# Side-chain swaps in an antibody Fv against a Pseudomonas NPH3 domain-containing protein

The target is an NPH3 domain-containing protein from Pseudomonas, or possibly one domain of it: MIIPIQRLSPDTLQRLIEDFVSRDGTDNGDESTESQKVTRVRAELDAGSAVIYYDAEFSQCILAARDQVPPEMIRAWHEEQLS

The starting Fv, with heavy (HC) and light (LC) chains each numbered sequentially: VH: EVQLVESGGDLVKPGGSLKLSCAASRFYFSLYGMSWVRQTPDKRLEWVATIKSDGSKKYYPDSVKGRFTISRDNAKNTLYLQMSSLRSEDTAMYYCARIDSKSIGYWGQGTSVTVSS VL: DVVMTQTPLSLPVSLGDQASISCRSSQSLVDSDGNNYLHWYLQKPGQSPKVLMYKASNRFSGVSDRFSGSGSGTDFTLKISRVEAEDLGVYFCSQTYHSPLTFGAGTKLELK

Backbone model:
């Protein structure tokens, strides 16, 4: 189930974003700061190119790129928006 | 709970090649960067390679650069380490690991590689 | 390469003791945002390493609050408030700020 970001507390949302930017690599050197990465992810969430969904199999909220989410979950979220 | 299972460790001669595999389960593999870390017989830990979640970037220390290649197949939830031109100093327990919080977070149980003439 | 120096290399304790393990890096591990890319791991006998602490002072999920981390820049400390049998093993520090990623040599926490 995709979770609208407005339903999350600011602290919960911030934690999910920080987890997302810190799980892809241990990059050092010339890459963007962690704060810059967080800012970009917030913009992606606002634009809908990233989403947060609840995964019942692992009992957790996951921030992911929209194209990494199962199509059925995207379709169900879209249908709920139209009702 | 995260599960990482390494395989493919063996006894090989210097100059030989070996491919290690790591089967990942119980998490969304394609969302995480992954690493290989080895523990030598003297119990020291040495980073071997890191790959980003989409495979777009790979990183190596100079000790293995040009000889080892990290790769992943996100459709099969599998991480690989292709090793070539093996040396005696490559003898170690090789761990597959998931990146969490900019650290080497969850570790597998390891697979043993011995390079000996 | 950044050298990670742990002291002591062996730390004999009795159960219930406080324990303190030091890690010093040859270069600073703090970034412009104030994050310290220093992490702690425990390897129990016969097991693979497990992360305890990330970014110097943050406990990884499921880690007891008996563990605390402190320090910044080049000098870092892991403390155990009351040692239990499950805490015995080898503690490693690592850094992920500079390439290559490097580990300390380990501190063996063992019974007297």
């Amino acid at each position: 189930m995709i979770i609208p970001i407005q339903r999350l507390s600011p602290d919960t949302l911030q934690r999910l974003i920080e987890d997302f930017v810190s799980r892809d690599g241990t990059d050092n050197g010339d890459e963007s700061t962690e704060s810059q990465k967080v800012t970009r992810v917030r913009a992606e969430l606002d634009a809908g190119s990233a989403v947060i969904y609840y995964d019942a199999e692992f009992s957790q909220c996951i921030l992911a790129a929209r194209d990494q989410v199962p199509p059925e979950m995207i379709r169900a979220w879209h249908e709920e928006q139209l009702s | 709970e995260v599960q990482l299972v390494e395989s493919g460790g063996d006894l090989v001669k210097p100059g030989g090649s070996l491919k290690l595999s790591c089967a990942a389960s119980r998490f969304y593999f394609s969302l995480y960067g992954m690493s290989w870390v080895r523990q030598t017989p003297d119990k020291r830990l040495e980073w071997v390679a890191t790959i980003k979640s989409d495979g777009s970037k790979k990183y190596y220390p100079d000790s293995v650069k040009g000889r080892f290649t990290i790769s992943r197949d996100n459709a099969k939830n599998t991480l690989y380490l292709q090793m070539s031109s093996l040396r005696s100093e490559d003898t170690a327990m090789y761990y597959c690991a998931r990146i969490d919080s900019k650290s080497i977070g969850y570790w597998g149980q390891g697979t043993s590689v011995t390079v000996s003439s | 390469d950044v050298v990670m120096t742990q002291t002591p290399l062996s730390l004999p304790v009795s159960l219930g003791d406080q324990a303190s393990i030091s890690c010093r890096s040859s270069q600073s591990l703090v970034d412009s945002d104030g994050n310290n890319y220093l992490h702690w791991y425990l390897q129990k006998p016969g097991q693979s390493p497990k992360v305890l602490m990330y970014k110097a002072s943050n406990r990884f999920s499921g880690v007891s609050d008996r563990f605390s981390g402190s320090g910044s820049g080049t000098d870092f400390t892991l403390k155990i408030s009351r040692v239990e049998a499950e805490d015995l093993g080898v503690y490693f520090c690592s850094q992920t700020y500079h390439s290559p990623l490097t580990f300390g040599a380990g501190t063996k926490l063992e019974l007297k």

All structures and binding effects here are computed rather than measured, so experiments could tell a different story.

## 1. HC L31Y+K102N

This pair is predicted to strengthen binding and becomes the baseline. HC Leu31 lies against target Arg23, Ala64 and Gln68; tyrosine trades Arg23 for Ile62 and adds hydrogen bonds to target Tyr53 and the Gln68 backbone. HC Asn102 keeps the backbone bond to target Ser22, adds packing against Gly25 and Thr26, and removes a positive charge near target Lys37. Either the new contacts or reduced repulsion could explain the gain.

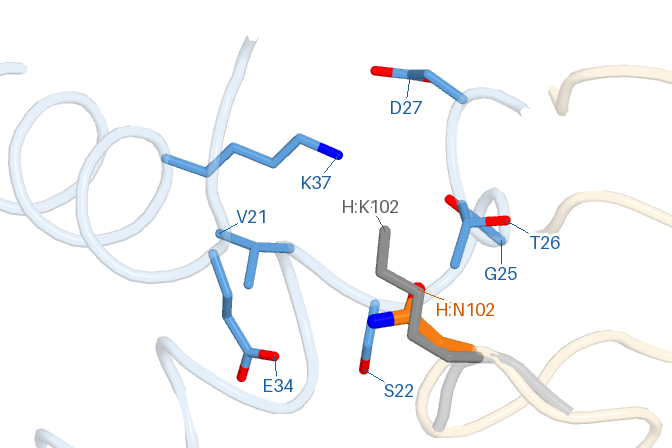
HC K102N, with the old side chain gray, the new one orange, and target residues including Ser22, Thr26 and Lys37 blue. Each close-up shows one of several predicted models, with close polar atoms joined by dashes; the text goes by what most predictions agree on, which may be fewer bonds.

## 2. HC Y28K

Predicted affinity increases, and the swap is carried forward. Both side chains rest against target Phe58 and Ile62, but lysine turns a hydrogen bond to target Asp55 into a salt bridge. A slender hydrocarbon stem with a charged tip plausibly suits this mixed patch. Nearby, HC Tyr31 exchanges its bond to target Tyr53 for one to the Leu63 backbone and picks up Phe20.

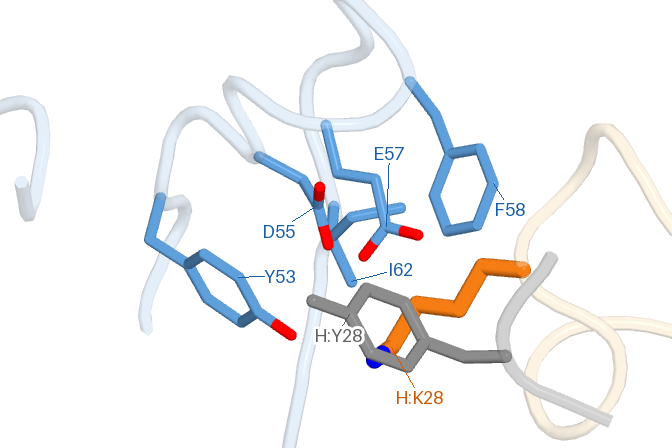
HC Y28K beside target Asp55, Phe58 and Ile62.

## 3. HC Y32I

This mutant ranks far lower than the baseline. HC Tyr32 packs against target Arg23 and hydrogen-bonds to Gln60, whereas isoleucine only grazes Arg23. HC Tyr31 also loses its hold on that arginine. A short, branched side chain apparently cannot replace the ring's reach and polar tip.

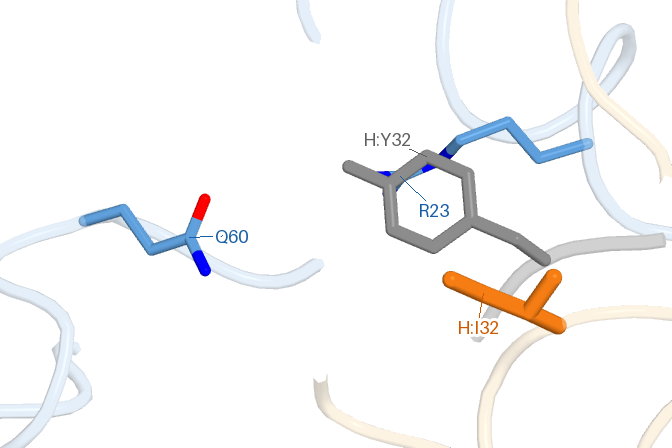
HC Y32I with target Arg23 and Gln60.

## 4. LC L101W

Predicted affinity is essentially unchanged, so leucine stays. LC Leu101 makes only glancing contact with target Thr26 and Asn28. Tryptophan reaches target Gly25, but LC Thr96 loses its packing against target Thr26, so the extra bulk may just exchange one contact for another.

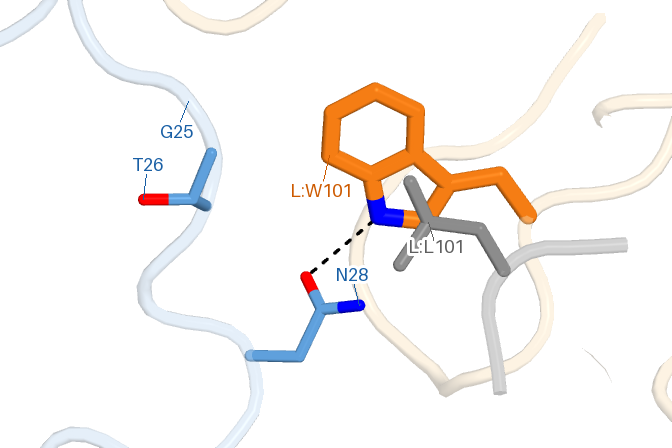
LC L101W near target Gly25, Thr26 and Asn28.

## 5. LC S32N

The swap is computed to be neutral and is not kept. LC Ser32 just brushes target Thr33, and asparagine finds no lasting partner. That fits a peripheral position where neither side chain contributes much.

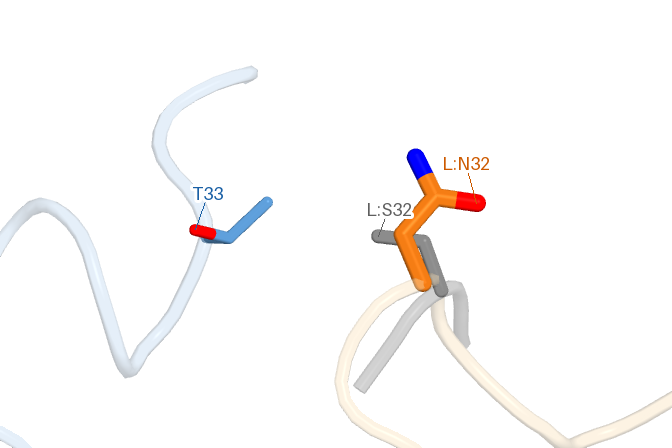
LC S32N and target Thr33.

## 6. HC D100T

This one is computed to be unfavorable. Both side chains hardly reach target Ser22, so direct contacts do not explain the result. HC Tyr31 loses its bonds to target Arg23 and Leu63, which leaves open an indirect role for the aspartate in shaping the binder's loops.

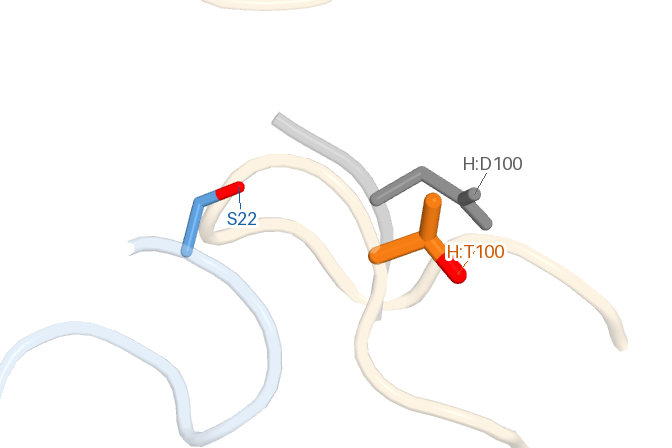
HC D100T next to target Ser22.

## 7. HC Y31W+D100N

Predicted affinity decreases sharply. HC Trp31 retains the backbone bond to target Arg23 and lies against Tyr53, Ile62 and Gln68, but gives up Phe20 and the Leu63 bond. HC Tyr32 also loses target Gln60. HC Asn100, like aspartate, scarcely meets the target. The larger ring may fit poorly, although the lost charge could matter too.

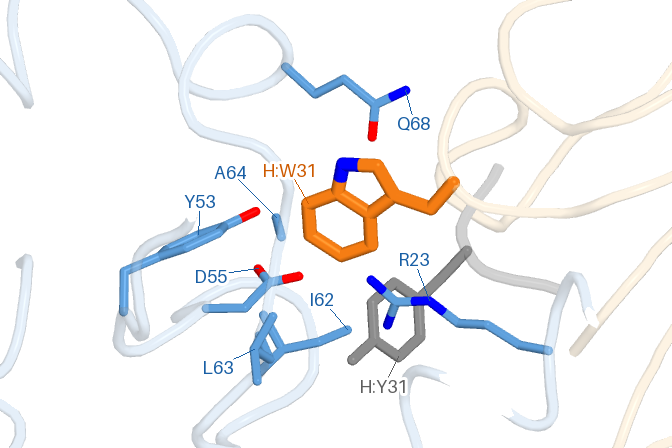
HC Y31W among target Arg23, Tyr53, Ile62, Leu63 and Gln68.

## 8. LC Y37F+L101P

Together these swaps are predicted to diminish binding. LC Tyr37 only skims target Glu34, while phenylalanine packs against Thr26. LC Pro101 loses leucine's faint target contacts, and the bonds from HC Tyr31 and Tyr32 to target Leu63 and Gln60 disappear. Proline could distort its loop, but that cannot be separated from the missing hydroxyl at LC 37.

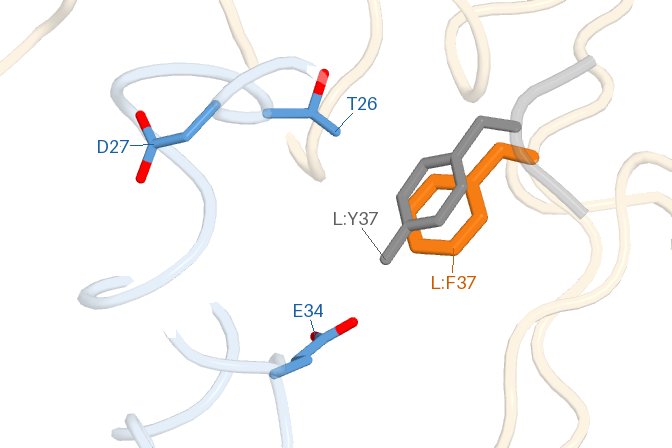
LC Y37F with target Thr26, Asp27 and Glu34.

## 9. HC Y31F

The swap is predicted to weaken binding greatly. Phenylalanine still packs against target Arg23 and Ile62, and adds Tyr53, Ala64 and Gln68. Without a hydroxyl, however, it cannot bond to the target Leu63 backbone, and it leaves Phe20; HC Tyr32 also loses target Gln60. Since only the hydroxyl is removed, it probably positions the ring in a way that packing alone cannot.

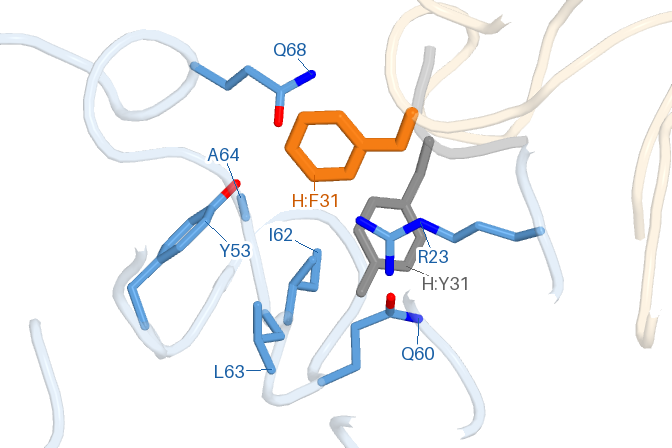
HC Y31F amid target Arg23, Tyr53, Gln60, Ile62 and Leu63.

## 10. LC Y37M

Methionine here is computed to be strongly unfavorable. Tyrosine is in marginal contact with target Glu34, as methionine is with Asp27 and Glu34, so local contacts hardly account for the drop. The bond from HC Tyr32 to target Gln60 is lost, and the aromatic ring may help support the wider binding site.

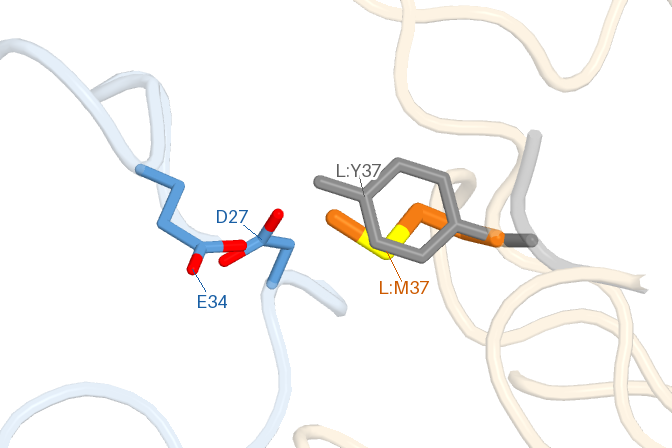
LC Y37M near target Asp27 and Glu34.

## 11. LC K55L

Predicted affinity decreases steeply. LC Lys55 forms a salt bridge with target Glu34, while leucine has no persistent contact. Taking a positive partner away from this acidic helix residue is the simplest explanation, though HC Tyr31 and Tyr32 also lose their bonds to target Leu63 and Gln60.

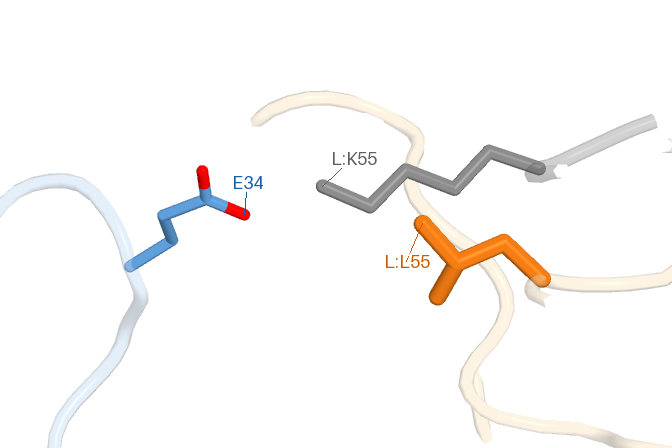
LC K55L and target Glu34.

## 12. HC Y31R

The arginine mutant ranks far lower. Tyrosine's packing against target Phe20, Arg23, Ile62 and Leu63 and its hydrogen bonds give way to tenuous contacts. A flexible cation is probably a poor match for a largely hydrophobic patch bordered by the target's own arginine.

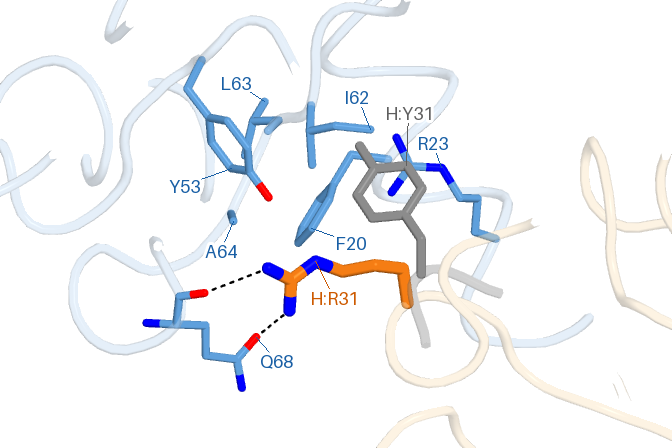
HC Y31R among target Phe20, Arg23, Ile62 and Leu63.

## 13. LC S99G

This mutant ranks level with the baseline, and serine is retained. Either residue only brushes target Asn28, suggesting that the side chain adds little. New hydrogen bonds from HC Gly33 and Ser53 to target Asp24 and Arg23, respectively, bring no net predicted benefit.

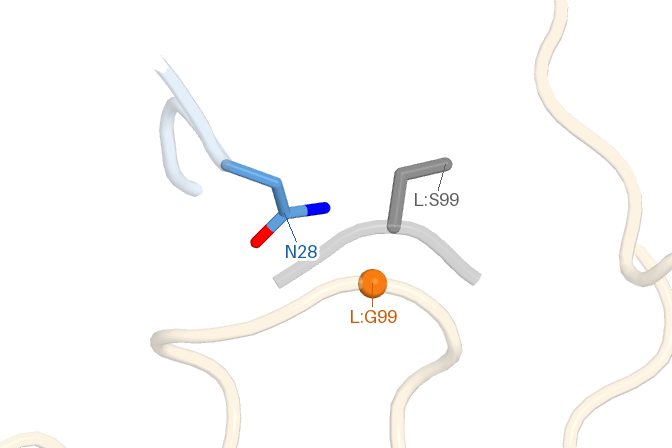
LC S99G beside target Asn28.

## 14. HC K28H

Predicted affinity holds steady, so lysine remains. Histidine replaces the salt bridge to target Asp55 with a hydrogen bond and packing, keeping Phe58 but not Ile62. The salt bridge therefore seems dispensable. HC Tyr31 moves its hydrogen bonding from target Arg23 and Leu63 to Tyr53 and Gln68, so that rearrangement need not be costly in itself.

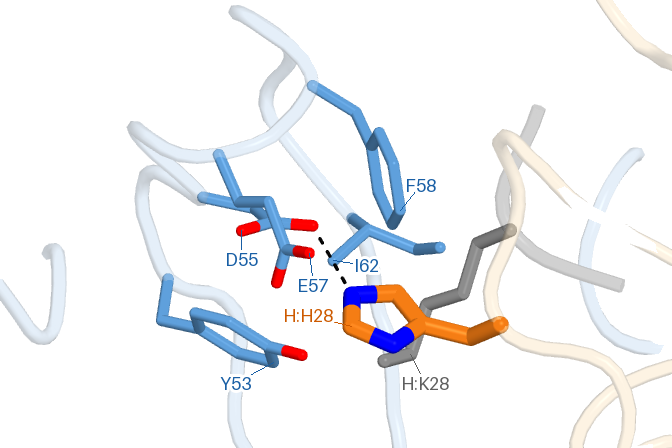
HC K28H with target Asp55, Phe58 and Ile62.

## 15. HC Y59L

Leucine is predicted to boost binding and joins the baseline. HC Tyr59 scarcely reaches target Asn28, whereas leucine settles against Asp27. HC Gly33 gains a backbone bond to target Asp24, and target Thr26 gains a hydrogen bond from HC Thr50 and packing from HC Ile99. The smaller side chain may let this target loop seat more closely.

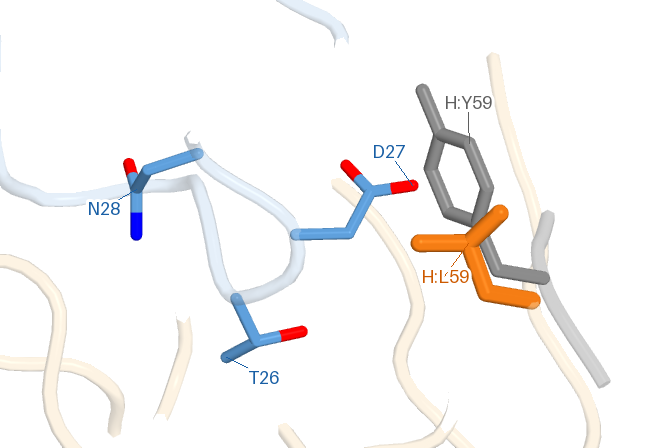
HC Y59L alongside target Thr26, Asp27 and Asn28.

## 16. HC Y31V + LC Y97V

The combination is computed to be highly unfavorable. HC Val31 keeps the backbone bond to target Arg23 but packs only against Ile62. LC Val97 keeps its backbone bond to target Gly29 but loses tyrosine's packing against Asn28 and Gly29. Valine looks too short at both sites, although the cost cannot be apportioned between them.

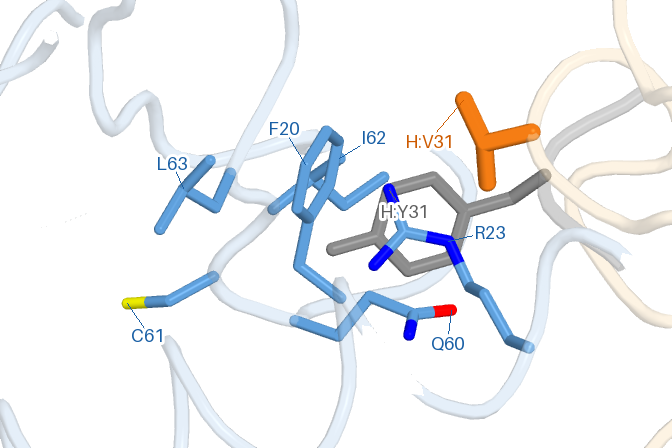
HC Y31V near target Phe20, Arg23, Ile62 and Leu63.

## 17. HC S53R + LC T96A

Predicted binding is about the same, and neither swap is adopted. HC Arg53 turns serine's side-chain bond to target Asp24 into a salt bridge and also engages Phe20. LC Ala96 gives up threonine's packing against target Thr26 and its hydrogen bonds to Asn28. A gain and a loss may be cancelling, but neither swap is tested alone.

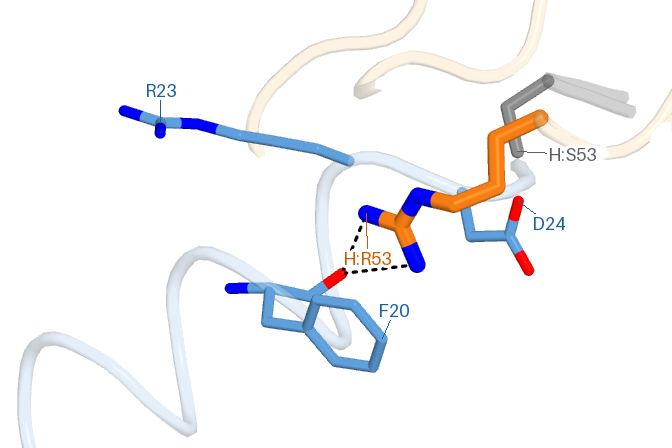
HC S53R with target Phe20, Arg23 and Asp24.

## 18. HC K28Y

Restoring tyrosine is predicted to weaken binding, so lysine stays. The salt bridge to target Asp55 reverts to a hydrogen bond, packing against Phe58 and Ile62 persists, and HC Tyr31 loses target Phe20 and Leu63. This agrees with mutant 2. Because histidine matches lysine without a salt bridge, tyrosine's bulk may matter as well as its lack of charge.

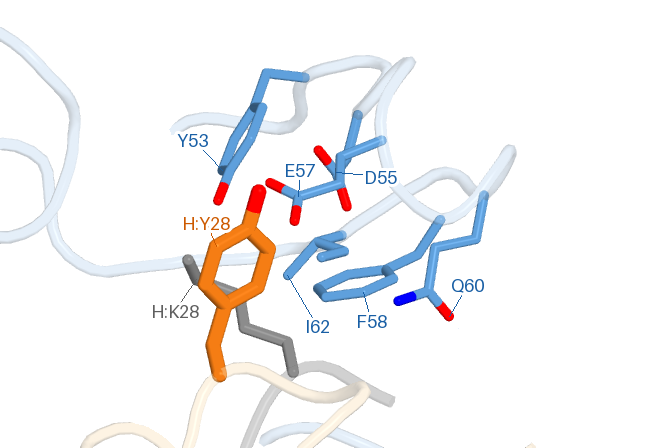
HC K28Y beside target Asp55, Phe58 and Ile62.

## The final design and what the predictions favor

The best design is mutant 15, carrying HC Y28K+L31Y+Y59L+K102N and an unchanged LC. It ranks far higher than the start, and its modelled interface is moderately confident.

Its sequence: VH: EVQLVESGGDLVKPGGSLKLSCAASRFKFSYYGMSWVRQTPDKRLEWVATIKSDGSKKLYPDSVKGRFTISRDNAKNTLYLQMSSLRSEDTAMYYCARIDSNSIGYWGQGTSVTVSS VL: DVVMTQTPLSLPVSLGDQASISCRSSQSLVDSDGNNYLHWYLQKPGQSPKVLMYKASNRFSGVSDRFSGSGSGTDFTLKISRVEAEDLGVYFCSQTYHSPLTFGAGTKLELK

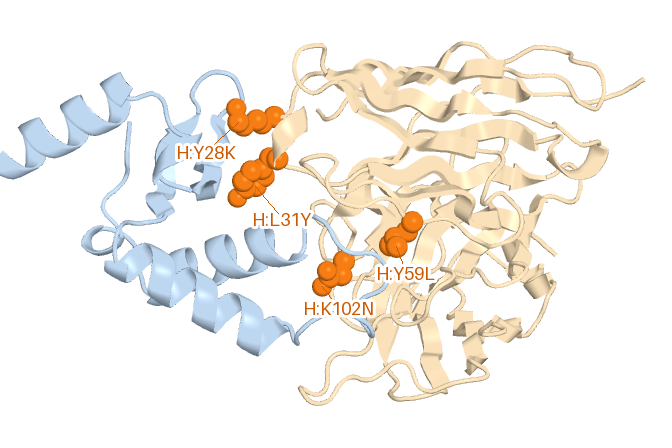
The whole final complex, with the target pale blue, the binder pale orange, and side chains that differ from the start as orange spheres.

Around target Arg23, Gln60, Ile62 and Leu63, the predictions favor tyrosine at both HC 31 and HC 32, each supplying a packing ring and a hydrogen-bonding hydroxyl. At HC 28, facing target Asp55 and Phe58, they prefer lysine to tyrosine, with histidine about as good as lysine. Target Glu34 is well served by a positive partner, LC Lys55.

Along the target stretch from Ser22 to Gly29, the favored design uses backbone hydrogen bonds from HC Gly33, Ser53, Ser101 and Asn102 and from LC Thr96 and Tyr97. Leucine is preferred to tyrosine at HC 59, against target Asp27. A neutral residue at HC 102 may help near target Lys37, though the evidence comes from a paired swap.

The predictions argue against phenylalanine or arginine at HC 31, isoleucine at HC 32 and leucine at LC 55. They also favor keeping HC Asp100 and LC Tyr37, where sparse target contact does not make a residue safe to replace. The swaps tried at LC 32, 99 and 101 make little predicted difference on their own.